Biochemist: Which surface does this antibody Fv cover on its target, a putative bacterial pterin-4-alpha-carbinolamine dehydratase?

Structural biologist: Mostly two helical stretches and the loops after them, mixing charged and nonpolar side chains. All structures and outcomes here are computed, and none has been checked by experiment.

Biochemist: The target reads: MVGRRGQEGAMAADEDTIEPPHGWELTGDRLHRELEFADFTEAFAFMTRVAAEAERMDHHPDWSNSYNTVTIDLVSHDAGGLTSRDQALAEAINSLVDAPDDV

The starting Fv is: VH: QVQLQQSGAELVKPGASVKLSCKASGYDITYTWMQWVKQRPGQGLEWIGEILPVDGLTNYNQKFKGKATLTVDTSSSTAYMQLSSLTSEDSAVYYCANTLYLRLYWGQGTTLTVSS VL: DVVMTQTPLSLPVSLGDQASISCRSSQSLVGLDLEHFFHWYLQKPGQSPKLLIYKASNRASGVPDRFSGSGSGTDFTLKISRVEAEDLGVYFCSQRVLKTLTFGGGTKLEIK

Backbone model:
Amino acid sequence: MVGRRGQEGAMAADEDTIEPPHGWELTGDRLHRELEFADFTEAFAFMTRVAAEAERMDHHPDWSNSYNTVTIDLVSHDAGGLTSRDQALAEAINSLVDAPDDV
Amino acid sequence: QVQLQQSGAELVKPGASVKLSCKASGYDITYTWMQWVKQRPGQGLEWIGEILPVDGLTNYNQKFKGKATLTVDTSSSTAYMQLSSLTSEDSAVYYCANTLYLRLYWGQGTTLTVSS
Amino acid sequence: DVVMTQTPLSLPVSLGDQASISCRSSQSLVGLDLEHFFHWYLQKPGQSPKLLIYKASNRASGVPDRFSGSGSGTDFTLKISRVEAEDLGVYFCSQRVLKTLTFGGGTKLEIK
Repeated sequence: MVGRRGQEGAMAADEDTIEPPHGWELTGDRLHRELEFADFTEAFAFMTRVAAEAERMDHHPDWSNSYNTVTIDLVSHDAGGLTSRDQALAEAINSLVDAPDDV
Repeated sequence: QVQLQQSGAELVKPGASVKLSCKASGYDITYTWMQWVKQRPGQGLEWIGEILPVDGLTNYNQKFKGKATLTVDTSSSTAYMQLSSLTSEDSAVYYCANTLYLRLYWGQGTTLTVSS
Repeated sequence: DVVMTQTPLSLPVSLGDQASISCRSSQSLVGLDLEHFFHWYLQKPGQSPKLLIYKASNRASGVPDRFSGSGSGTDFTLKISRVEAEDLGVYFCSQRVLKTLTFGGGTKLEIK
């Protein structure tokens, strides 16, 4: 059993109740998303915004960037799969990507 | 629409504790941070702390550690803040605010009066 | 700790005047897109704060175009081109970065 820091197993998501947030694909034991931006500058600025949210919840993505593309995988390595913290980070990332402009 | 309904005004004695509530409706609170903010009469806004409902993770303003305790009951969509060892300096309006789309949408506030 | 310094603290105006409110953050983390986490709120008398400008320059729904926000890095400005009675209240800047949320001290916009 892999140990966890911070909030304990009562917060771990049940596999039967995990539903990928909008824009995310469940691939094996991970939430996966690929994002394409106009150029490297925009891709990197996006990554810095994600980094801020990741630090806030002490939960960080497995991710990469190639020019204007950011590839993001969310998984809880210490739990050996998905947890509620992965869903929370996915929702925070969605807010950075999909937040509606109020007219 | 998203609404945050806060508990009613409180009148309490110095030294007591109080527990304020904030019930959310119109959205799922599970994966978004809930903020708590203090506003003394004629004063600005002072951040107390935040809680992530899904697992109870909290971040506090250092000034309020030991004064405020944040909890949440996701089954009732209700966040709570307990304030301990009350003094007249705790008399204020207290707001909850969600962090929907990474910006704040506020409840109506709860007035706490600590009698002198 | 991050401090948001808001000026002026009180801004008396006549209806129809232009108004300008400044907010400076003590946070200057290199590499962060700080304006993305910077917002303005308006608190009208007897009400809770409401979102006015998000991401430094974008008007919230229903906010008239006489309101404009600008700035980047550590310096942000809110302007009202022609003040109306419904604009009176207290304006707050805010910034939420890492594990903190910080508010400016507020600017009370009032009729002189």

Numbering is sequential along each chain. HC and LC mark the antibody's heavy and light chains, and unprefixed residues are the target's. What does HC p.Tyr31Ile do in CDR-H1?

Structural biologist: Predicted binding is weaker. HC Tyr31 hydrogen-bonds to Gln87 and rests against it, Ala88 and Glu91. Isoleucine lacks both ring and hydroxyl, but the variant has no reliable placement, so its contacts are unknown.

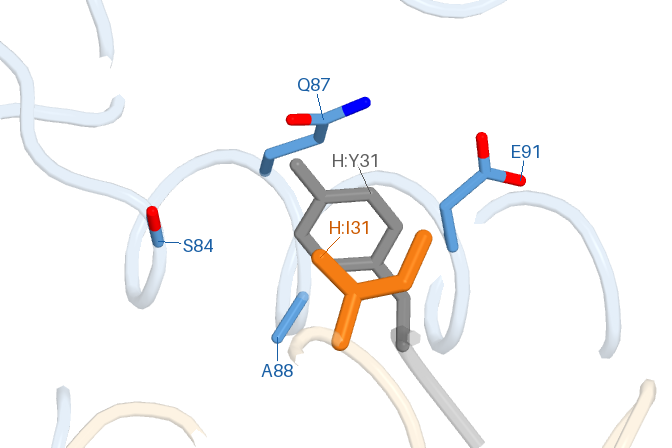
HC p.Tyr31Ile near Gln87, Ala88 and Glu91, with the old side chain gray, the new one orange and target residues blue. Only one of the repeated predictions is pictured each time, with dashes for its possible hydrogen bonds; the text goes by what most predictions agree on, which may be fewer bonds.

Biochemist: And LC p.Thr100Ile, in CDR-L3?

Structural biologist: The modelled interface deteriorates sharply. LC Thr100 has no consistent target contact and the variant cannot be positioned with confidence, so contacts offer no explanation.

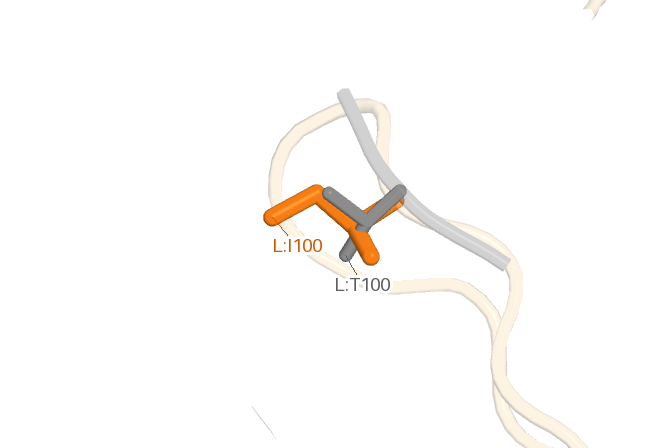
LC p.Thr100Ile overlaid on the earlier pose, with no target residue close enough to draw.

Biochemist: What about LC p.His36Phe, in CDR-L1?

Structural biologist: It is predicted to stabilize the complex and becomes the baseline. Histidine lies against Arg49; phenylalanine keeps that contact and adds Leu96, which probably suits a nonpolar ring. LC Leu98 also gains contact with Ala52 while losing its backbone hydrogen bond to Arg56.

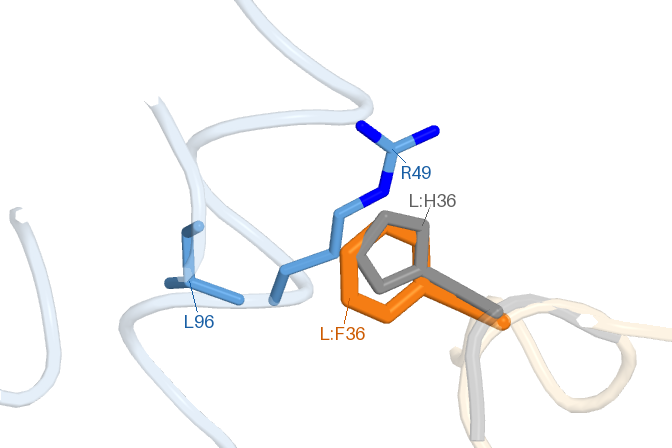
LC p.His36Phe beside Arg49 and Leu96.

Biochemist: How does HC p.Val54Tyr fare in CDR-H2?

Structural biologist: Predicted binding is much weaker. Valine sits against Ser84, and a bulky ring may not fit there, though the variant yields no trustworthy pose to confirm that.

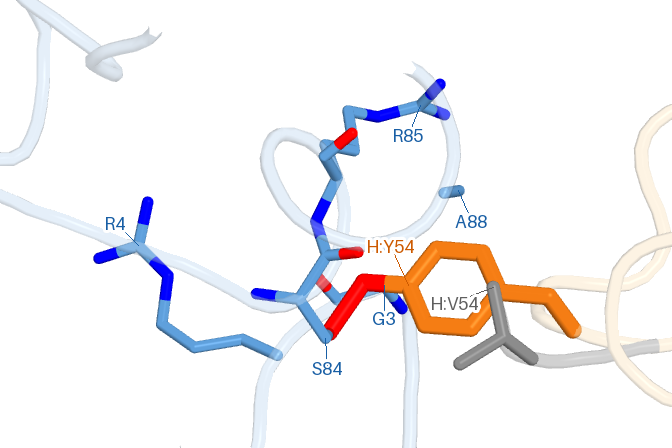
HC p.Val54Tyr near Ser84, Arg85 and Ala88.

Biochemist: In the same loop, HC p.Leu57Tyr?

Structural biologist: The modelled interface is about as good as before. Leucine touches Met57 and Arg85; tyrosine keeps Met57 and trades Arg85 for a hydrogen bond to Asp58. Elsewhere, LC Tyr54 and LC Ser61 gain hydrogen bonds to the Asp101 backbone and Asp102, without net benefit. Leucine stays.

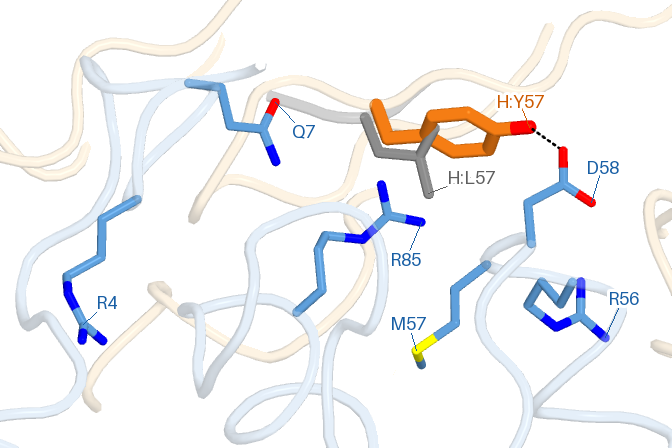
HC p.Leu57Tyr near Met57, Asp58 and Arg85.

Biochemist: And HC p.Leu57Phe, without the hydroxyl?

Structural biologist: Predicted binding is essentially unchanged, so the baseline stands. The ring leans on Met57 and Asp58. All three side chains reach Met57, suggesting that nonpolar contact there matters more than exact shape.

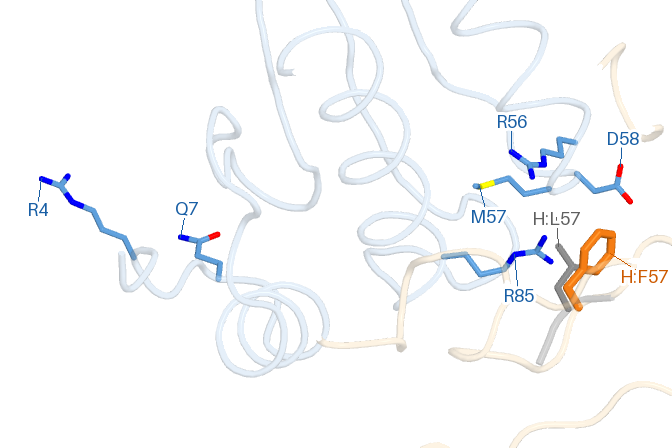
HC p.Leu57Phe near Met57, Asp58 and Arg85.

Biochemist: What happens with HC p.Thr99Glu, in CDR-H3?

Structural biologist: The modelled interface improves, and this replacement is carried forward. Threonine only grazes Arg56, whereas the longer, negative glutamate forms a salt bridge with it. That apparently outweighs approaching the similarly charged Glu53.

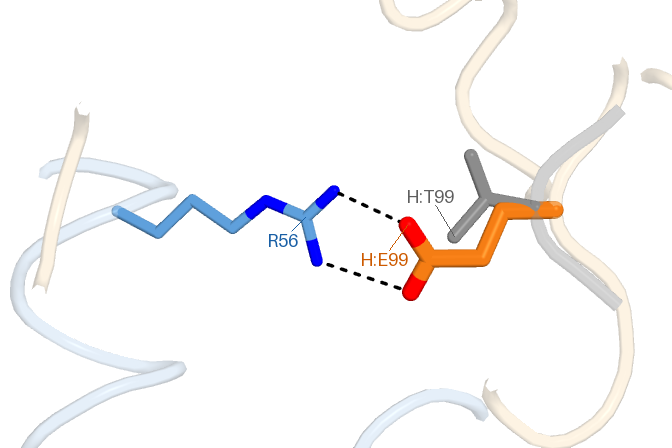
HC p.Thr99Glu beside Arg56.

Biochemist: And LC p.Lys99His, in CDR-L3?

Structural biologist: It makes little predicted difference and is not kept. Lysine's salt bridge with Asp58 gives way to contacts with Glu55 and Arg56, including a hydrogen bond to the Glu55 backbone, while HC Leu57 leaves Arg85. Gains and losses seem to cancel.

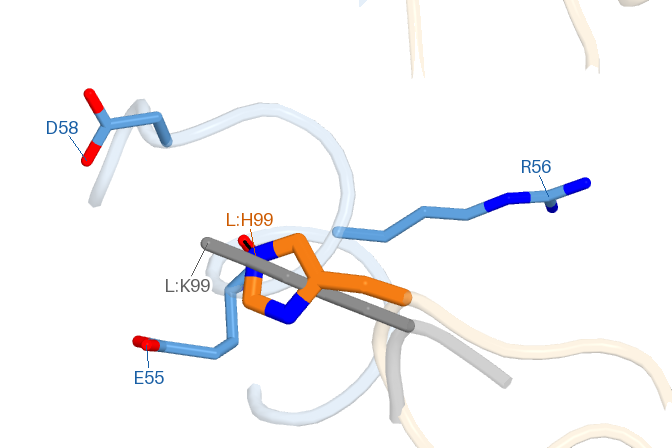
LC p.Lys99His near Glu55, Arg56 and Asp58.

Biochemist: Next door, LC p.Leu98Ser?

Structural biologist: Predicted binding holds about level, and the baseline is retained. Leucine presses against Ala52 and Glu55, while the small serine merely brushes them and Arg56. That packing appears to contribute little.

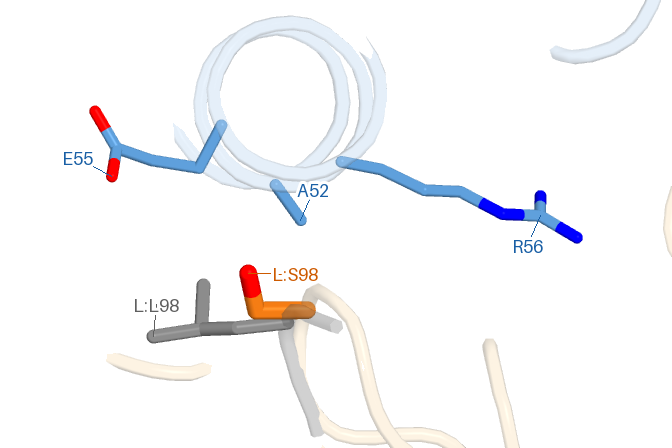
LC p.Leu98Ser near Ala52, Glu55 and Arg56.

Biochemist: What does HC p.Tyr31Val do?

Structural biologist: It is predicted to destabilize the complex. Valine still meets Ala88 and Glu91 but loses both the packing and the hydrogen bond with Gln87, and HC Leu57 loses Arg85. Since isoleucine also falls short, tyrosine's reach or polar tip probably matters.

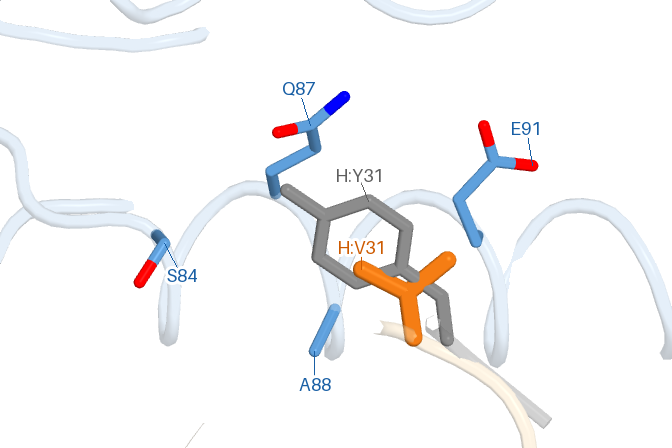
HC p.Tyr31Val near Gln87, Ala88 and Glu91.

Biochemist: How about LC p.Gly31Gln, in CDR-L1?

Structural biologist: The modelled interface neither improves nor deteriorates appreciably, so glycine remains. Both residues only skim Thr48, leaving the added amide without a firm partner. Elsewhere, HC Leu100 picks up Val103 and HC Trp33 loses Met57.

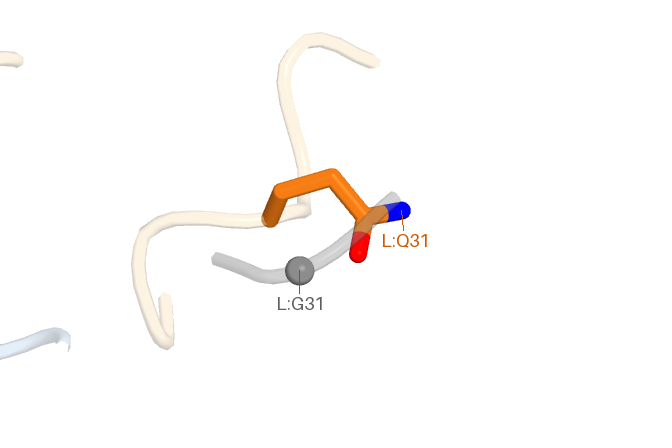
LC p.Gly31Gln, with no target residue near enough to show.

Biochemist: And HC p.Leu100Tyr/LC p.Leu98Val, in CDR-H3 and CDR-L3?

Structural biologist: Predicted binding is stronger, and both enter the baseline. Neither leucine nor tyrosine at HC 100 touches the target consistently. At LC 98, the shorter valine keeps Glu55 and exchanges Ala52 for Arg56. That shift might help, but the replacements come together, so neither can take the credit.

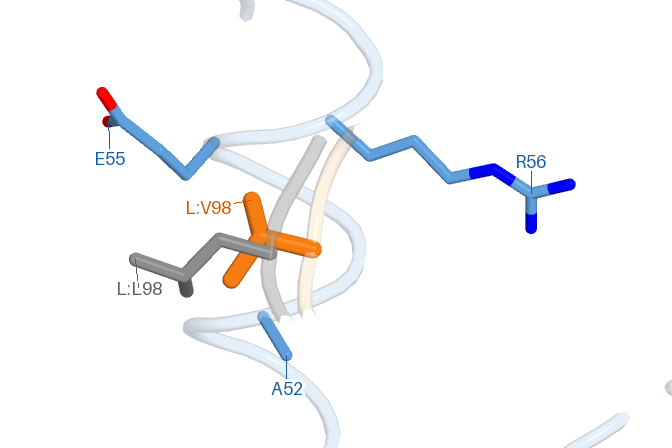
LC p.Leu98Val near Ala52, Glu55 and Arg56.

Biochemist: What follows from HC p.Trp33Asn, in CDR-H1?

Structural biologist: The variant is predicted to destabilize the complex severely. Tryptophan's broad ring lies against Arg56 and Met57, while asparagine scarcely reaches Arg56. HC Asp55 also loses its salt bridge with Arg85, and a new contact between HC Tyr105 and Val103 does not compensate. The ring probably supports this whole patch.

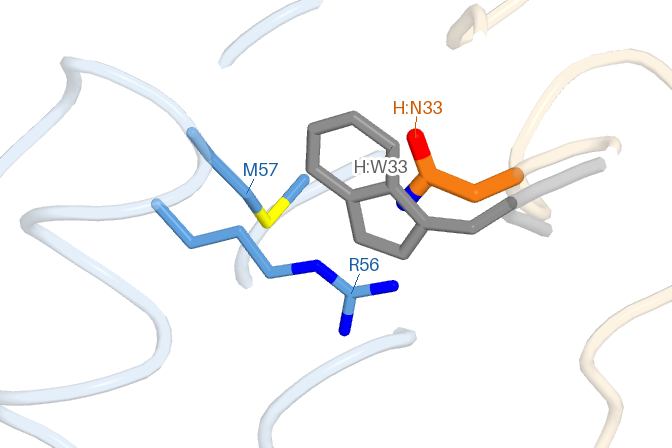
HC p.Trp33Asn beside Arg56 and Met57.

Biochemist: And LC p.Arg96Tyr, in CDR-L3?

Structural biologist: The modelled interface deteriorates. LC Arg96 lies against Arg56 despite their like charges. Tyrosine keeps the contact, removes the repulsion and adds a hydrogen bond, which all looks favorable. However, LC Val98 loses Glu55, so the ring may disturb the loop; the contacts explain this only partly.

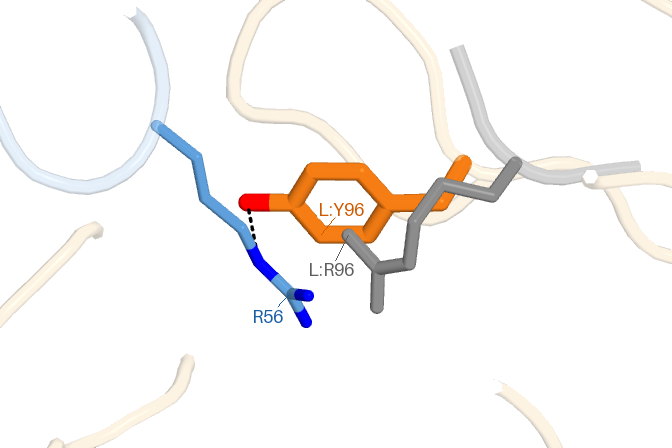
LC p.Arg96Tyr beside Arg56.

Biochemist: What about LC p.Tyr54Arg, in the framework?

Structural biologist: Predicted binding stays much the same, and the replacement is not adopted. In this baseline, tyrosine has no dependable target contact. Arginine forms a salt bridge with Asp101 and a hydrogen bond to the Pro100 backbone, but bonds to a possibly mobile tail may be worth little.

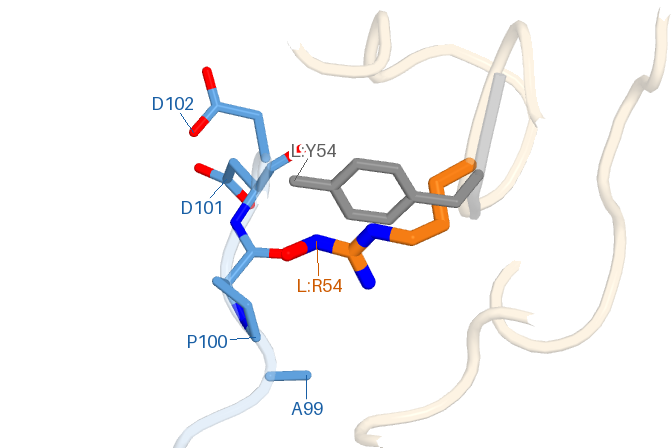
LC p.Tyr54Arg near Pro100 and Asp101.

Biochemist: Which design comes out best overall?

Structural biologist: The one carrying HC p.Thr99Glu/p.Leu100Tyr and LC p.His36Phe/p.Leu98Val. Its predicted binding is far stronger than at the start, and its interface is modelled with confidence.

Its sequence is: VH: QVQLQQSGAELVKPGASVKLSCKASGYDITYTWMQWVKQRPGQGLEWIGEILPVDGLTNYNQKFKGKATLTVDTSSSTAYMQLSSLTSEDSAVYYCANEYYLRLYWGQGTTLTVSS VL: DVVMTQTPLSLPVSLGDQASISCRSSQSLVGLDLEFFFHWYLQKPGQSPKLLIYKASNRASGVPDRFSGSGSGTDFTLKISRVEAEDLGVYFCSQRVVKTLTFGGGTKLEIK

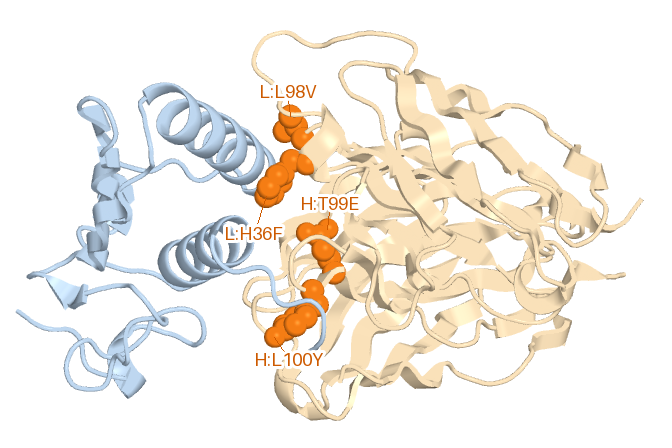
The final complex, with the target pale blue, the binder pale orange and side chains differing from the start as orange spheres.

Biochemist: So what does this target want from a binder?

Structural biologist: The predictions favor surrounding Arg56 with acidic partners, HC Glu50 and HC Glu99, and the large ring of HC Trp33. They favor nonpolar rings at LC 36 and 37 against Arg49 and Leu96, tyrosine at HC 31 over Gln87, Ala88 and Glu91, and a hydrophobic side chain at HC 57 on Met57. HC Tyr101 and HC Leu102 cover the region around Ser95, while salt bridges join HC Asp55 to Arg85 and LC Asp33 to Arg49, though none of these four is varied. HC Tyr100 and LC Val98 are favored as a pair.

The models argue against shrinking HC Trp33 or HC Tyr31, against tyrosine at HC 54 or LC 96, and against isoleucine at LC 100. Extra polar bonds to the target's tail bring no clear predicted gain.